The starting design is an antibody Fv that sits against two helical stretches and the N-terminal tail of its target, a DUF1279 domain-containing protein from Actinomycetota. All the structures and binding effects described here are computed, and none is measured.

Target: MKTPVKPRPNILWRMFVLGGVGSMVAVSVDDNAWEALDEATGGAVDRDTVRATTVGLFGLHLVESLIVWRSARKAGLDRPGKWARAALLWGFPVMRRVRKARRMELAA

Starting design: VH: QVQLQESGPGLVKPSETLSLTCTVSGGSIDSEYYLWTWIRQSPGKGLEWIGHITYSGRTNYNPSLKSRLTISIDTSKTQFSLKLSSVTAADTAIYYCVRVDAETRVAIWGQGTMVTVSS VL: DIQMTQSPSSLSASVGDRVTITCQASQDIDTNLNWYQQKPGKAPKLLIYDASTLQTGVPSRFSGSGSGTDFTFTISSLQPEDIATYFCQHVYAKSKAFGGGTKVEIK

Folding the sequences together gives this model.
């Protein structure tokens, strides 16, 4: 049975997340990617700041995933794990989507 | 002012398909927050939620009826419909169509139509 | 499926009395429960959603409480216009089952 609202955000958001997170991870762990960014920005960007931000982003996605899982489960949505995985991957738009799905489901 | 009106045969033979249409007048049907809902009330059994459909065609069905149930929407005619196959006497009820606004929880009910399943 | 057991099936009370109706769900539904009023020959009307939240325009004499499996609906001071059948309904995901109803009459 299908829910009225799907967890997965649109393709543009997903491409933005993959590109953005991928770039931040590359700069954080690959010296060549960091050196390219450092050179391109003239030393304006601190690598430790990028690393801290990347860790914070992963932490935020984990918290969002837990919130989305609880929200889906409390509302009795199908497959709360699917909602949680989507939030872990795609972040904030999944929170808006689960709220909408919950609202639609709990309206009688 | 929005009004909903059920229409369809009042008598259906066992094993046949119950088919009802709800005509919506006096308002739009294109809000994503509207749940176009069927609910029935049998004599002596009380109320039973059947299912709903959204403007985009997404459906949610009562699991007890899902294998026999189709709800559809025709936005050009401002109508939505119910088909319930292989009916038995247990499907005898007053059938209501309902517009539920998921944002406000306000519902607009049709007057209801009695459907009797009998030989 | 989640079954709703509503009690009593009927009751009779005097104007001004406090009326209490209960519903029990066969499993934990958190606060995902609605209360409806249905007057003879009319469609049901939503009074309370999310176990305790009054719908707009519903008099404050109506209230609801509970979570998990046990829920209570109360009319603090019964009025003549409150003659109706009252239903609970769970709105937990897959199933949206109603209770059997409680017919409320005036003595």
């Amino acid at each position: 049975m299908k829910t009225p609202v799907k967890p997965r955000p649109n393709i543009l958001w997903r491409m933005f997340v993959l590109g953005g997170v991928g770039s931040m991870v590359a700069v954080s762990v690959d010296d060549n990617a960091w050196e390219a960014l450092d050179e391109a920005t003239g030393g304006a960007v601190d690598r430790d700041t990028v690393r801290a931000t990347t860790v914070g982003l992963f932490g935020l996605h984990l918290v969002e995933s837990l919130i989305v899982w609880r929200s889906a489960r409390k509302a009795g949505l199908d497959r709360p794990g699917k909602w949680a995985r989507a939030a872990l991957l795609w972040g904030f738009p999944v929170m808006r989507r689960v709220r909408k799905a919950r609202r639609m489901e709990l309206a009688a | 002012q929005v009004q909903l009106q059920e229409s369809g045969p009042g008598l259906v033979k066992p094993s046949e398909t119950l088919s009802l249409t709800c005509t919506v007048s006096g308002g739009s049907i294109d809000s994503e927050y509207y749940l176009w809902t069927w609910i029935r009330q049998s004599p002596g059994k009380g109320l039973e939620w059947i299912g709903h459909i959204t403007y985009s065609g997404r459906t949610n069905y009562n699991p007890s009826l899902k294998s026999r149930l189709t709800i559809s929407i025709d936005t050009s005619k401002t109508q939505f419909s119910l088909k319930l196959s292989s009916v038995t006497a247990a499907d005898t009820a007053i059938y209501y169509c309902v517009r539920v606004d998921a944002e406000t929880r306000v519902a607009i009910w049709g007057q209801g139509t009695m459907v009797t399943v009998s030989s | 499926d989640i079954q709703m057991t509503q009690s009593p099936s009927s009751l009779s009370a005097s104007v001004g009395d406090r009326v209490t109706i209960t519903c029990q769900a066969s499993q934990d539904i958190d606060t995902n429960l609605n209360w409806y009023q249905q007057k003879p020959g009319k469609a049901p009307k939503l009074l309370i959603y999310d176990a305790s939240t009054l719908q707009t325009g519903v008099p404050s004499r109506f209230s609801g409480s509970g979570s998990g499996t046990d829920f209570t609906f109360t009319i603090s001071s019964l009025q003549p216009e409150d003659i109706a059948t009252y239903f609970c309904q769970h709105v937990y995901a897959k199933s949206k089952a109603f209770g059997g109803g409680t017919k409320v009459e005036i003595k």

Binder residues are marked HC (heavy chain) or LC (light chain), and unmarked residues belong to the target. Numbering runs sequentially along each chain.

HC E32 and HC Y33 meet K100, HC L35 and LC V91 cover the target's nonpolar C-terminal residues, and LC D30 and LC K96 form salt bridges with K74 and E105, respectively. Each variant is built on, and compared with, the current lead.

What do HC R58Y and LC Y92L do together?

Prediction: The variant ranks higher and becomes the current lead. HC R58 hydrogen-bonds to the P4 backbone but sits near the positive K6, while the tyrosine rests against T3 and P4. LC L92 keeps contact with A75, giving up G76 and a hydrogen bond to the R73 backbone. Relief of charge repulsion may help, though neither substitution is tested alone.

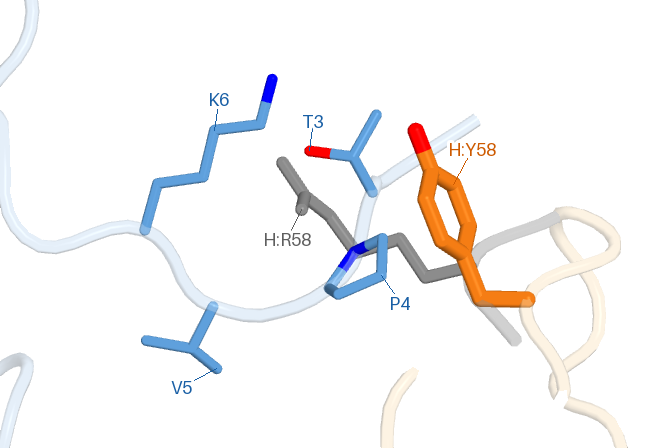
HC R58Y beside target T3, P4 and K6, with the old side chain gray, the new one orange and target residues blue. Only one of the repeated predictions is pictured each time, with dashes for its possible hydrogen bonds; the text counts only contacts that most of the models share.

How does HC S56L with HC R105L fare?

Prediction: Predicted affinity decreases sharply. HC S56 has no lasting contact, and HC R105 only grazes L106. The variant cannot be placed reliably, so contacts do not explain the loss.

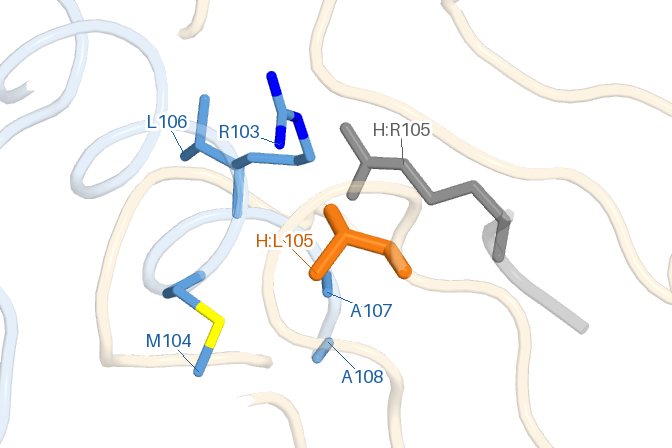
HC R105L, overlaid on the earlier design's pose, near target L106, A107 and A108.

What about HC S56D with LC L92S?

Prediction: The ranking is essentially unchanged, and the current lead stays. HC D56 reaches K2, while the serine loosens the contact of LC L92 with A75. Elsewhere, HC N60 bonds to E105 and LC A93 engages A75 and L77, so gains and losses may cancel.

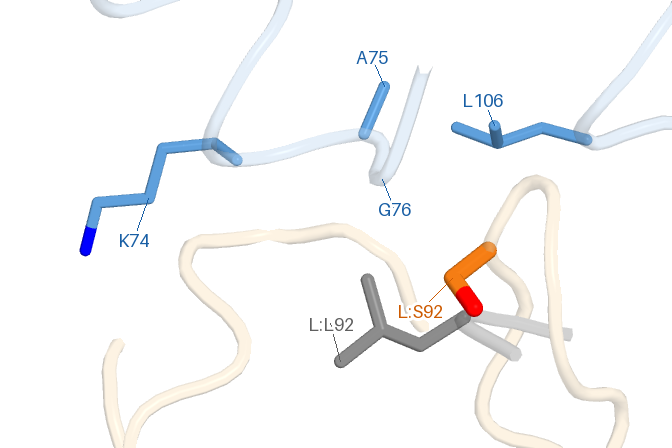
LC L92S near target A75 and L106.

What happens with HC D30N and HC Y33I?

Prediction: This pair is far inferior by the score. HC D30 has no stable contact, whereas HC Y33 lies against K100. Losing the ring is a plausible cause, but the variant's placement is too uncertain to tell.

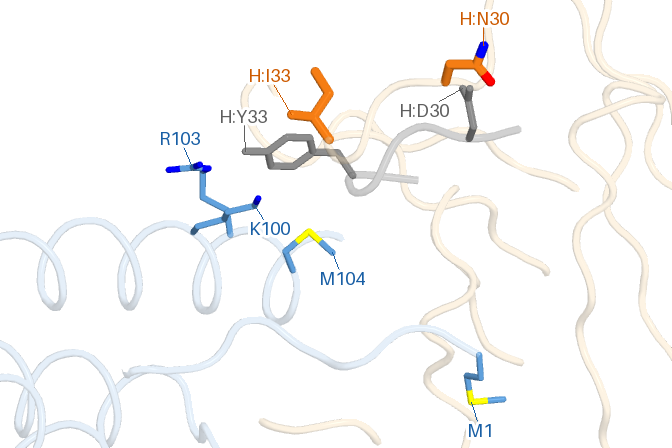
HC Y33I and HC D30N with target K100, R103 and M104.

How do HC Y33L and HC S56D compare with the current lead?

Prediction: The variant is predicted to bind more weakly. HC D56 gains a hydrogen bond to the T3 backbone, but HC L33 merely brushes K100 and M104. Since HC S56D also appears in a neutral pair, suspicion falls on losing the tyrosine, whose flat face suits the long side chain of K100.

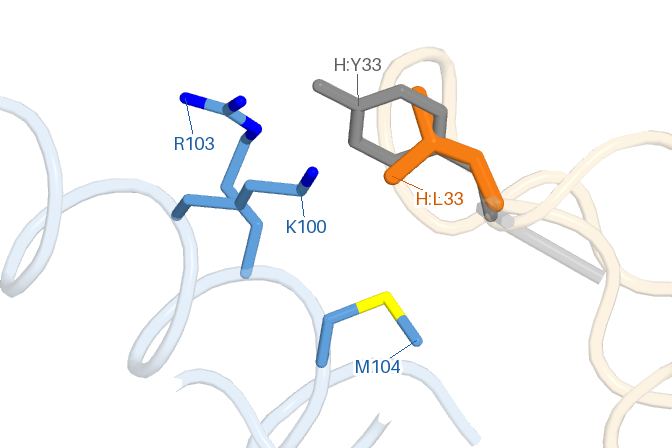
HC Y33L beside target K100, R103 and M104.

What follows from LC Q89Y and LC K94D?

Prediction: Predicted affinity increases, and both substitutions carry forward. LC Q89 hardly reaches A108, but the tyrosine presses against it and hydrogen-bonds to its backbone. LC K94D trades a salt bridge, by now with E105, for contact with G76. HC N60 also bonds to E105 and LC A93 engages A75 and L77, while LC N32 leaves L106. Credit cannot be divided between the two.

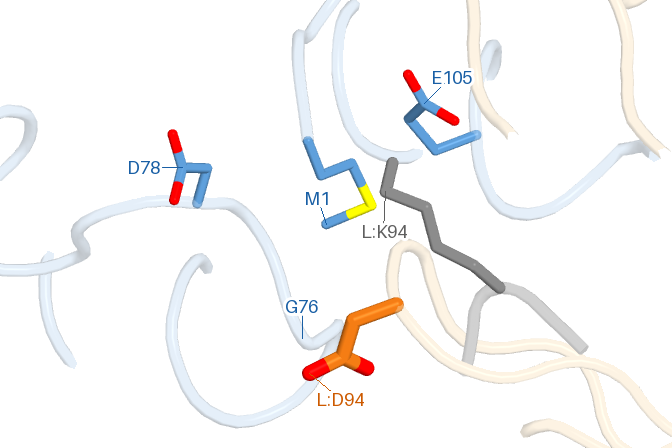
LC K94D among target G76, D78 and E105.

What does LC A93Y do on its own?

Prediction: It ranks much lower. The alanine makes a backbone-to-backbone hydrogen bond with A75 and nestles against G76, L77 and E105. Tyrosine keeps these and adds M1, T3 and D78, while LC D94 loses G76. The extra contacts may reflect crowding more than fit.

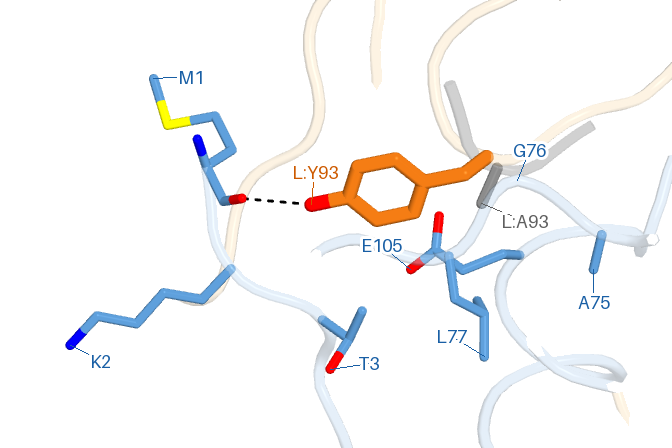
LC A93Y with target M1, T3, A75, G76, L77 and E105.

Where do HC E32G and HC Y58S leave the design?

Prediction: It is inferior by the score. Glycine removes the salt bridge to K100, and serine retains only P4 from the tyrosine's contacts with K2, T3 and P4. Either loss could account for the drop.

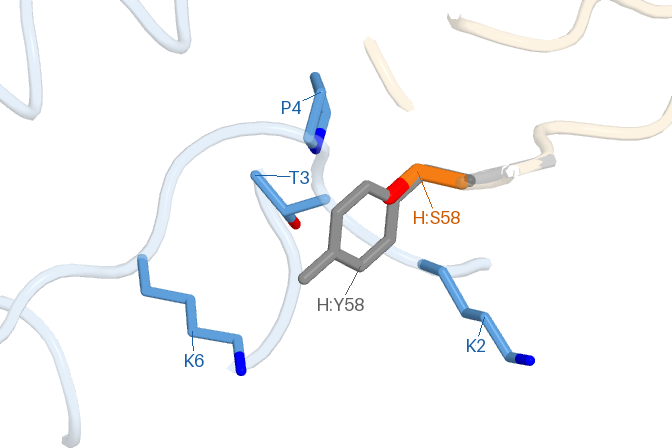
HC Y58S beside target K2, T3 and P4.

How does LC A93F behave?

Prediction: Binding is predicted to be much weaker. Phenylalanine keeps the alanine's contacts and adds K2 and T3, but LC L92 loses A75 and LC D94 loses G76. With or without a hydroxyl, a large ring here seems to unsettle its neighbors.

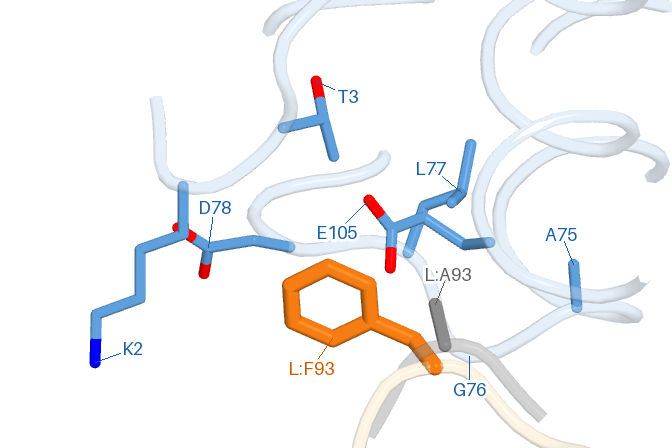
LC A93F among target K2, T3, A75, G76 and L77.

What is the effect of HC H52E with HC Y58R?

Prediction: The variant ranks far lower and has no dependable modelled pose. In the current lead, HC H52 lightly touches E105 and A108, and HC Y58 lines the N-terminal tail. Glutamate near E105 and arginine near K2 and K6 could both meet repulsion.

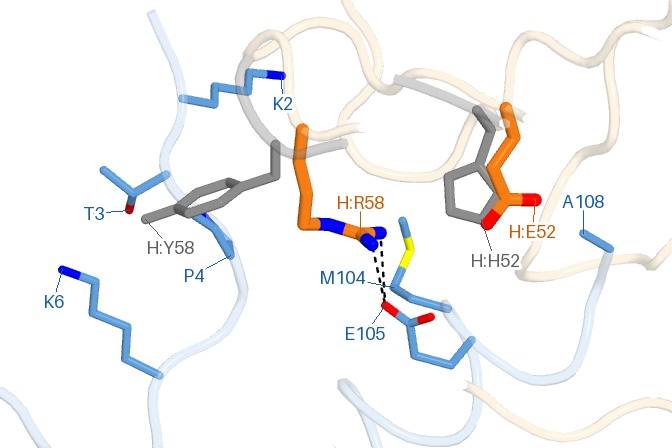
HC Y58R and HC H52E with target K2, P4, K6 and E105.

And LC D94I alone?

Prediction: Predicted affinity decreases steeply. The aspartate touches G76, while isoleucine finds no lasting partner. That small loss hardly explains so large a drop, though a branched, nonpolar residue may suit this loop poorly.

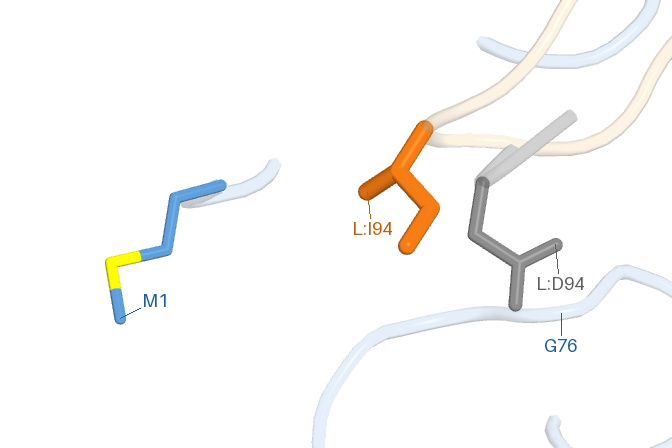
LC D94I near target M1 and G76.

What comes of LC V91Y with LC L92F?

Prediction: By the score, the result is far inferior. LC V91 sits against L106 and LC L92 against A75. Two aromatic rings may overfill that space, but there is no trustworthy structure to confirm it.

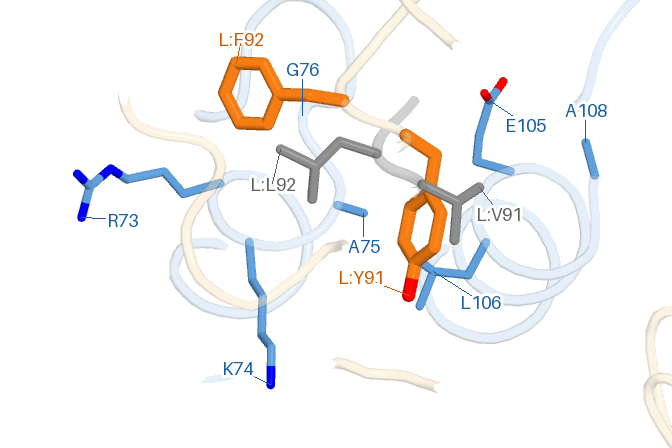
LC V91Y and LC L92F near target A75, L106 and A108.

What does HC A107R change?

Prediction: The variant is predicted to bind more tightly and becomes the current lead. The alanine makes no steady contact, whereas arginine hydrogen-bonds to the backbone of target A107 and A108. Its length and positive charge probably suit the exposed oxygens at a helix end. Among other shifts, HC H52 gains a hydrogen bond to E105 and LC N32 regains L106, while LC K96 loses its bond to the E105 backbone.

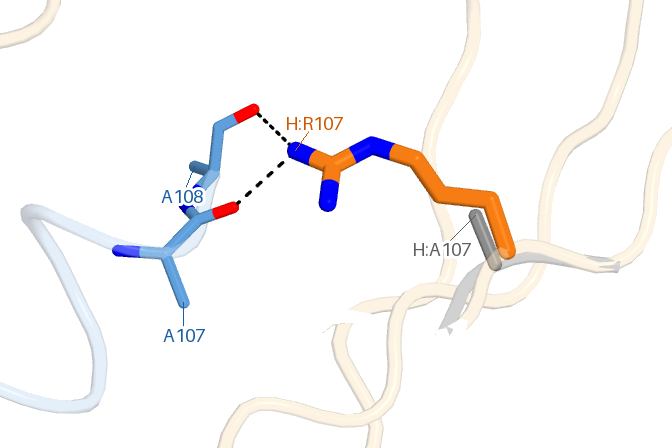
HC A107R beside target A107 and A108.

How do HC Y33V and LC A93R turn out?

Prediction: Together they rank much lower. Valine loses the tyrosine's contact with K100. Arginine adds a salt bridge with E105 and a bond to the K2 backbone, but HC H52 lets go of E105. Both substitutions echo earlier setbacks, and either could be responsible.

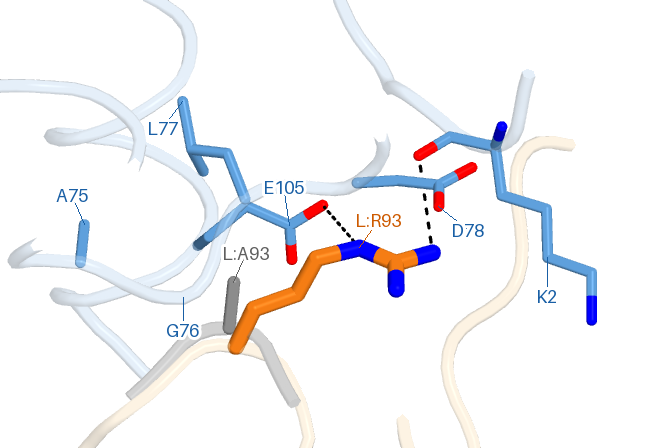
LC A93R with target K2, A75, L77 and E105.

What if HC Y33W is paired with HC T59N?

Prediction: Predicted affinity stays about level, and neither is kept. Tryptophan preserves the K100 contact and extends to R103 and M104, while HC N59 gains a hydrogen bond to K2 through its own backbone. Losing the salt bridge between LC D30 and K74 may offset these gains.

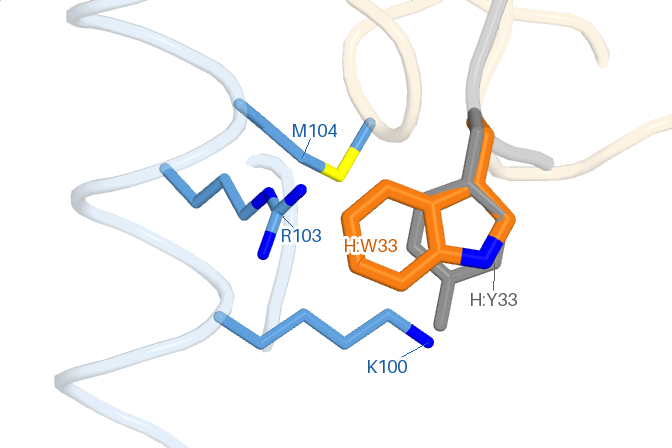
HC Y33W beside target K100, R103 and M104.

How do HC E32G and HC Y58S fare with HC R107 in place?

Prediction: The pair is again predicted to bind more weakly. The K100 salt bridge disappears, and serine only skims the tail, also losing the hydrogen bond that HC Y58 now makes to E105.

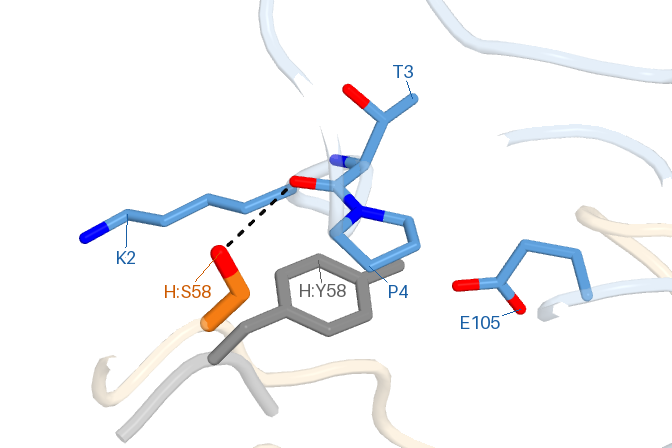
HC Y58S with target K2, T3, P4 and E105.

The best design overall carries HC R58Y, HC A107R, LC Q89Y, LC Y92L and LC K94D. It ranks far higher than the start, and its interface is predicted with moderate confidence.

Final design: VH: QVQLQESGPGLVKPSETLSLTCTVSGGSIDSEYYLWTWIRQSPGKGLEWIGHITYSGYTNYNPSLKSRLTISIDTSKTQFSLKLSSVTAADTAIYYCVRVDAETRVRIWGQGTMVTVSS VL: DIQMTQSPSSLSASVGDRVTITCQASQDIDTNLNWYQQKPGKAPKLLIYDASTLQTGVPSRFSGSGSGTDFTFTISSLQPEDIATYFCYHVLADSKAFGGGTKVEIK

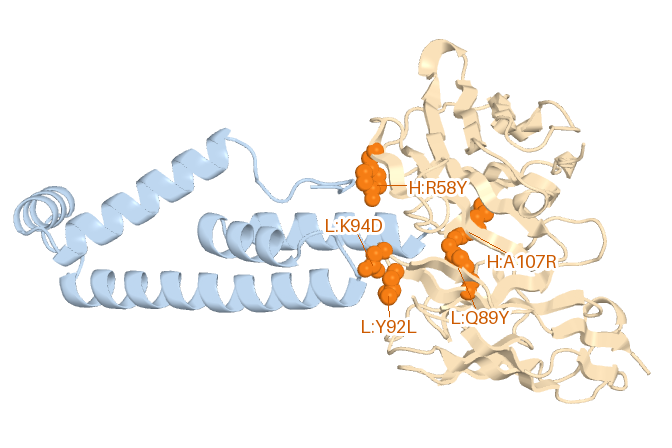
The final complex, with the target pale blue, the binder pale orange and side chains that differ from the start as orange spheres.

The predictions favor a binder that grips the target's C-terminal backbone with long hydrogen-bond donors, HC R107 and LC Y89, while HC L35 and LC V91 cover the nonpolar side chains nearby. Of the retained substitutions, only HC A107R is tested alone. They also favor tyrosine at HC 58 along the N-terminal tail, and an acid at HC 32 with an aromatic ring at HC 33 to hold K100. E105 is surrounded by polar partners: HC H52, HC Y58, HC N60 and LC K96.

Near A75 and G76, the predictions favor keeping alanine at LC 93 and aspartate at LC 94. The clearest things to avoid are large rings at LC 93 and isoleucine at LC 94. Paired substitutions also caution against aliphatic residues at HC 33, rings at both LC 91 and LC 92, and charges that match those of nearby target residues.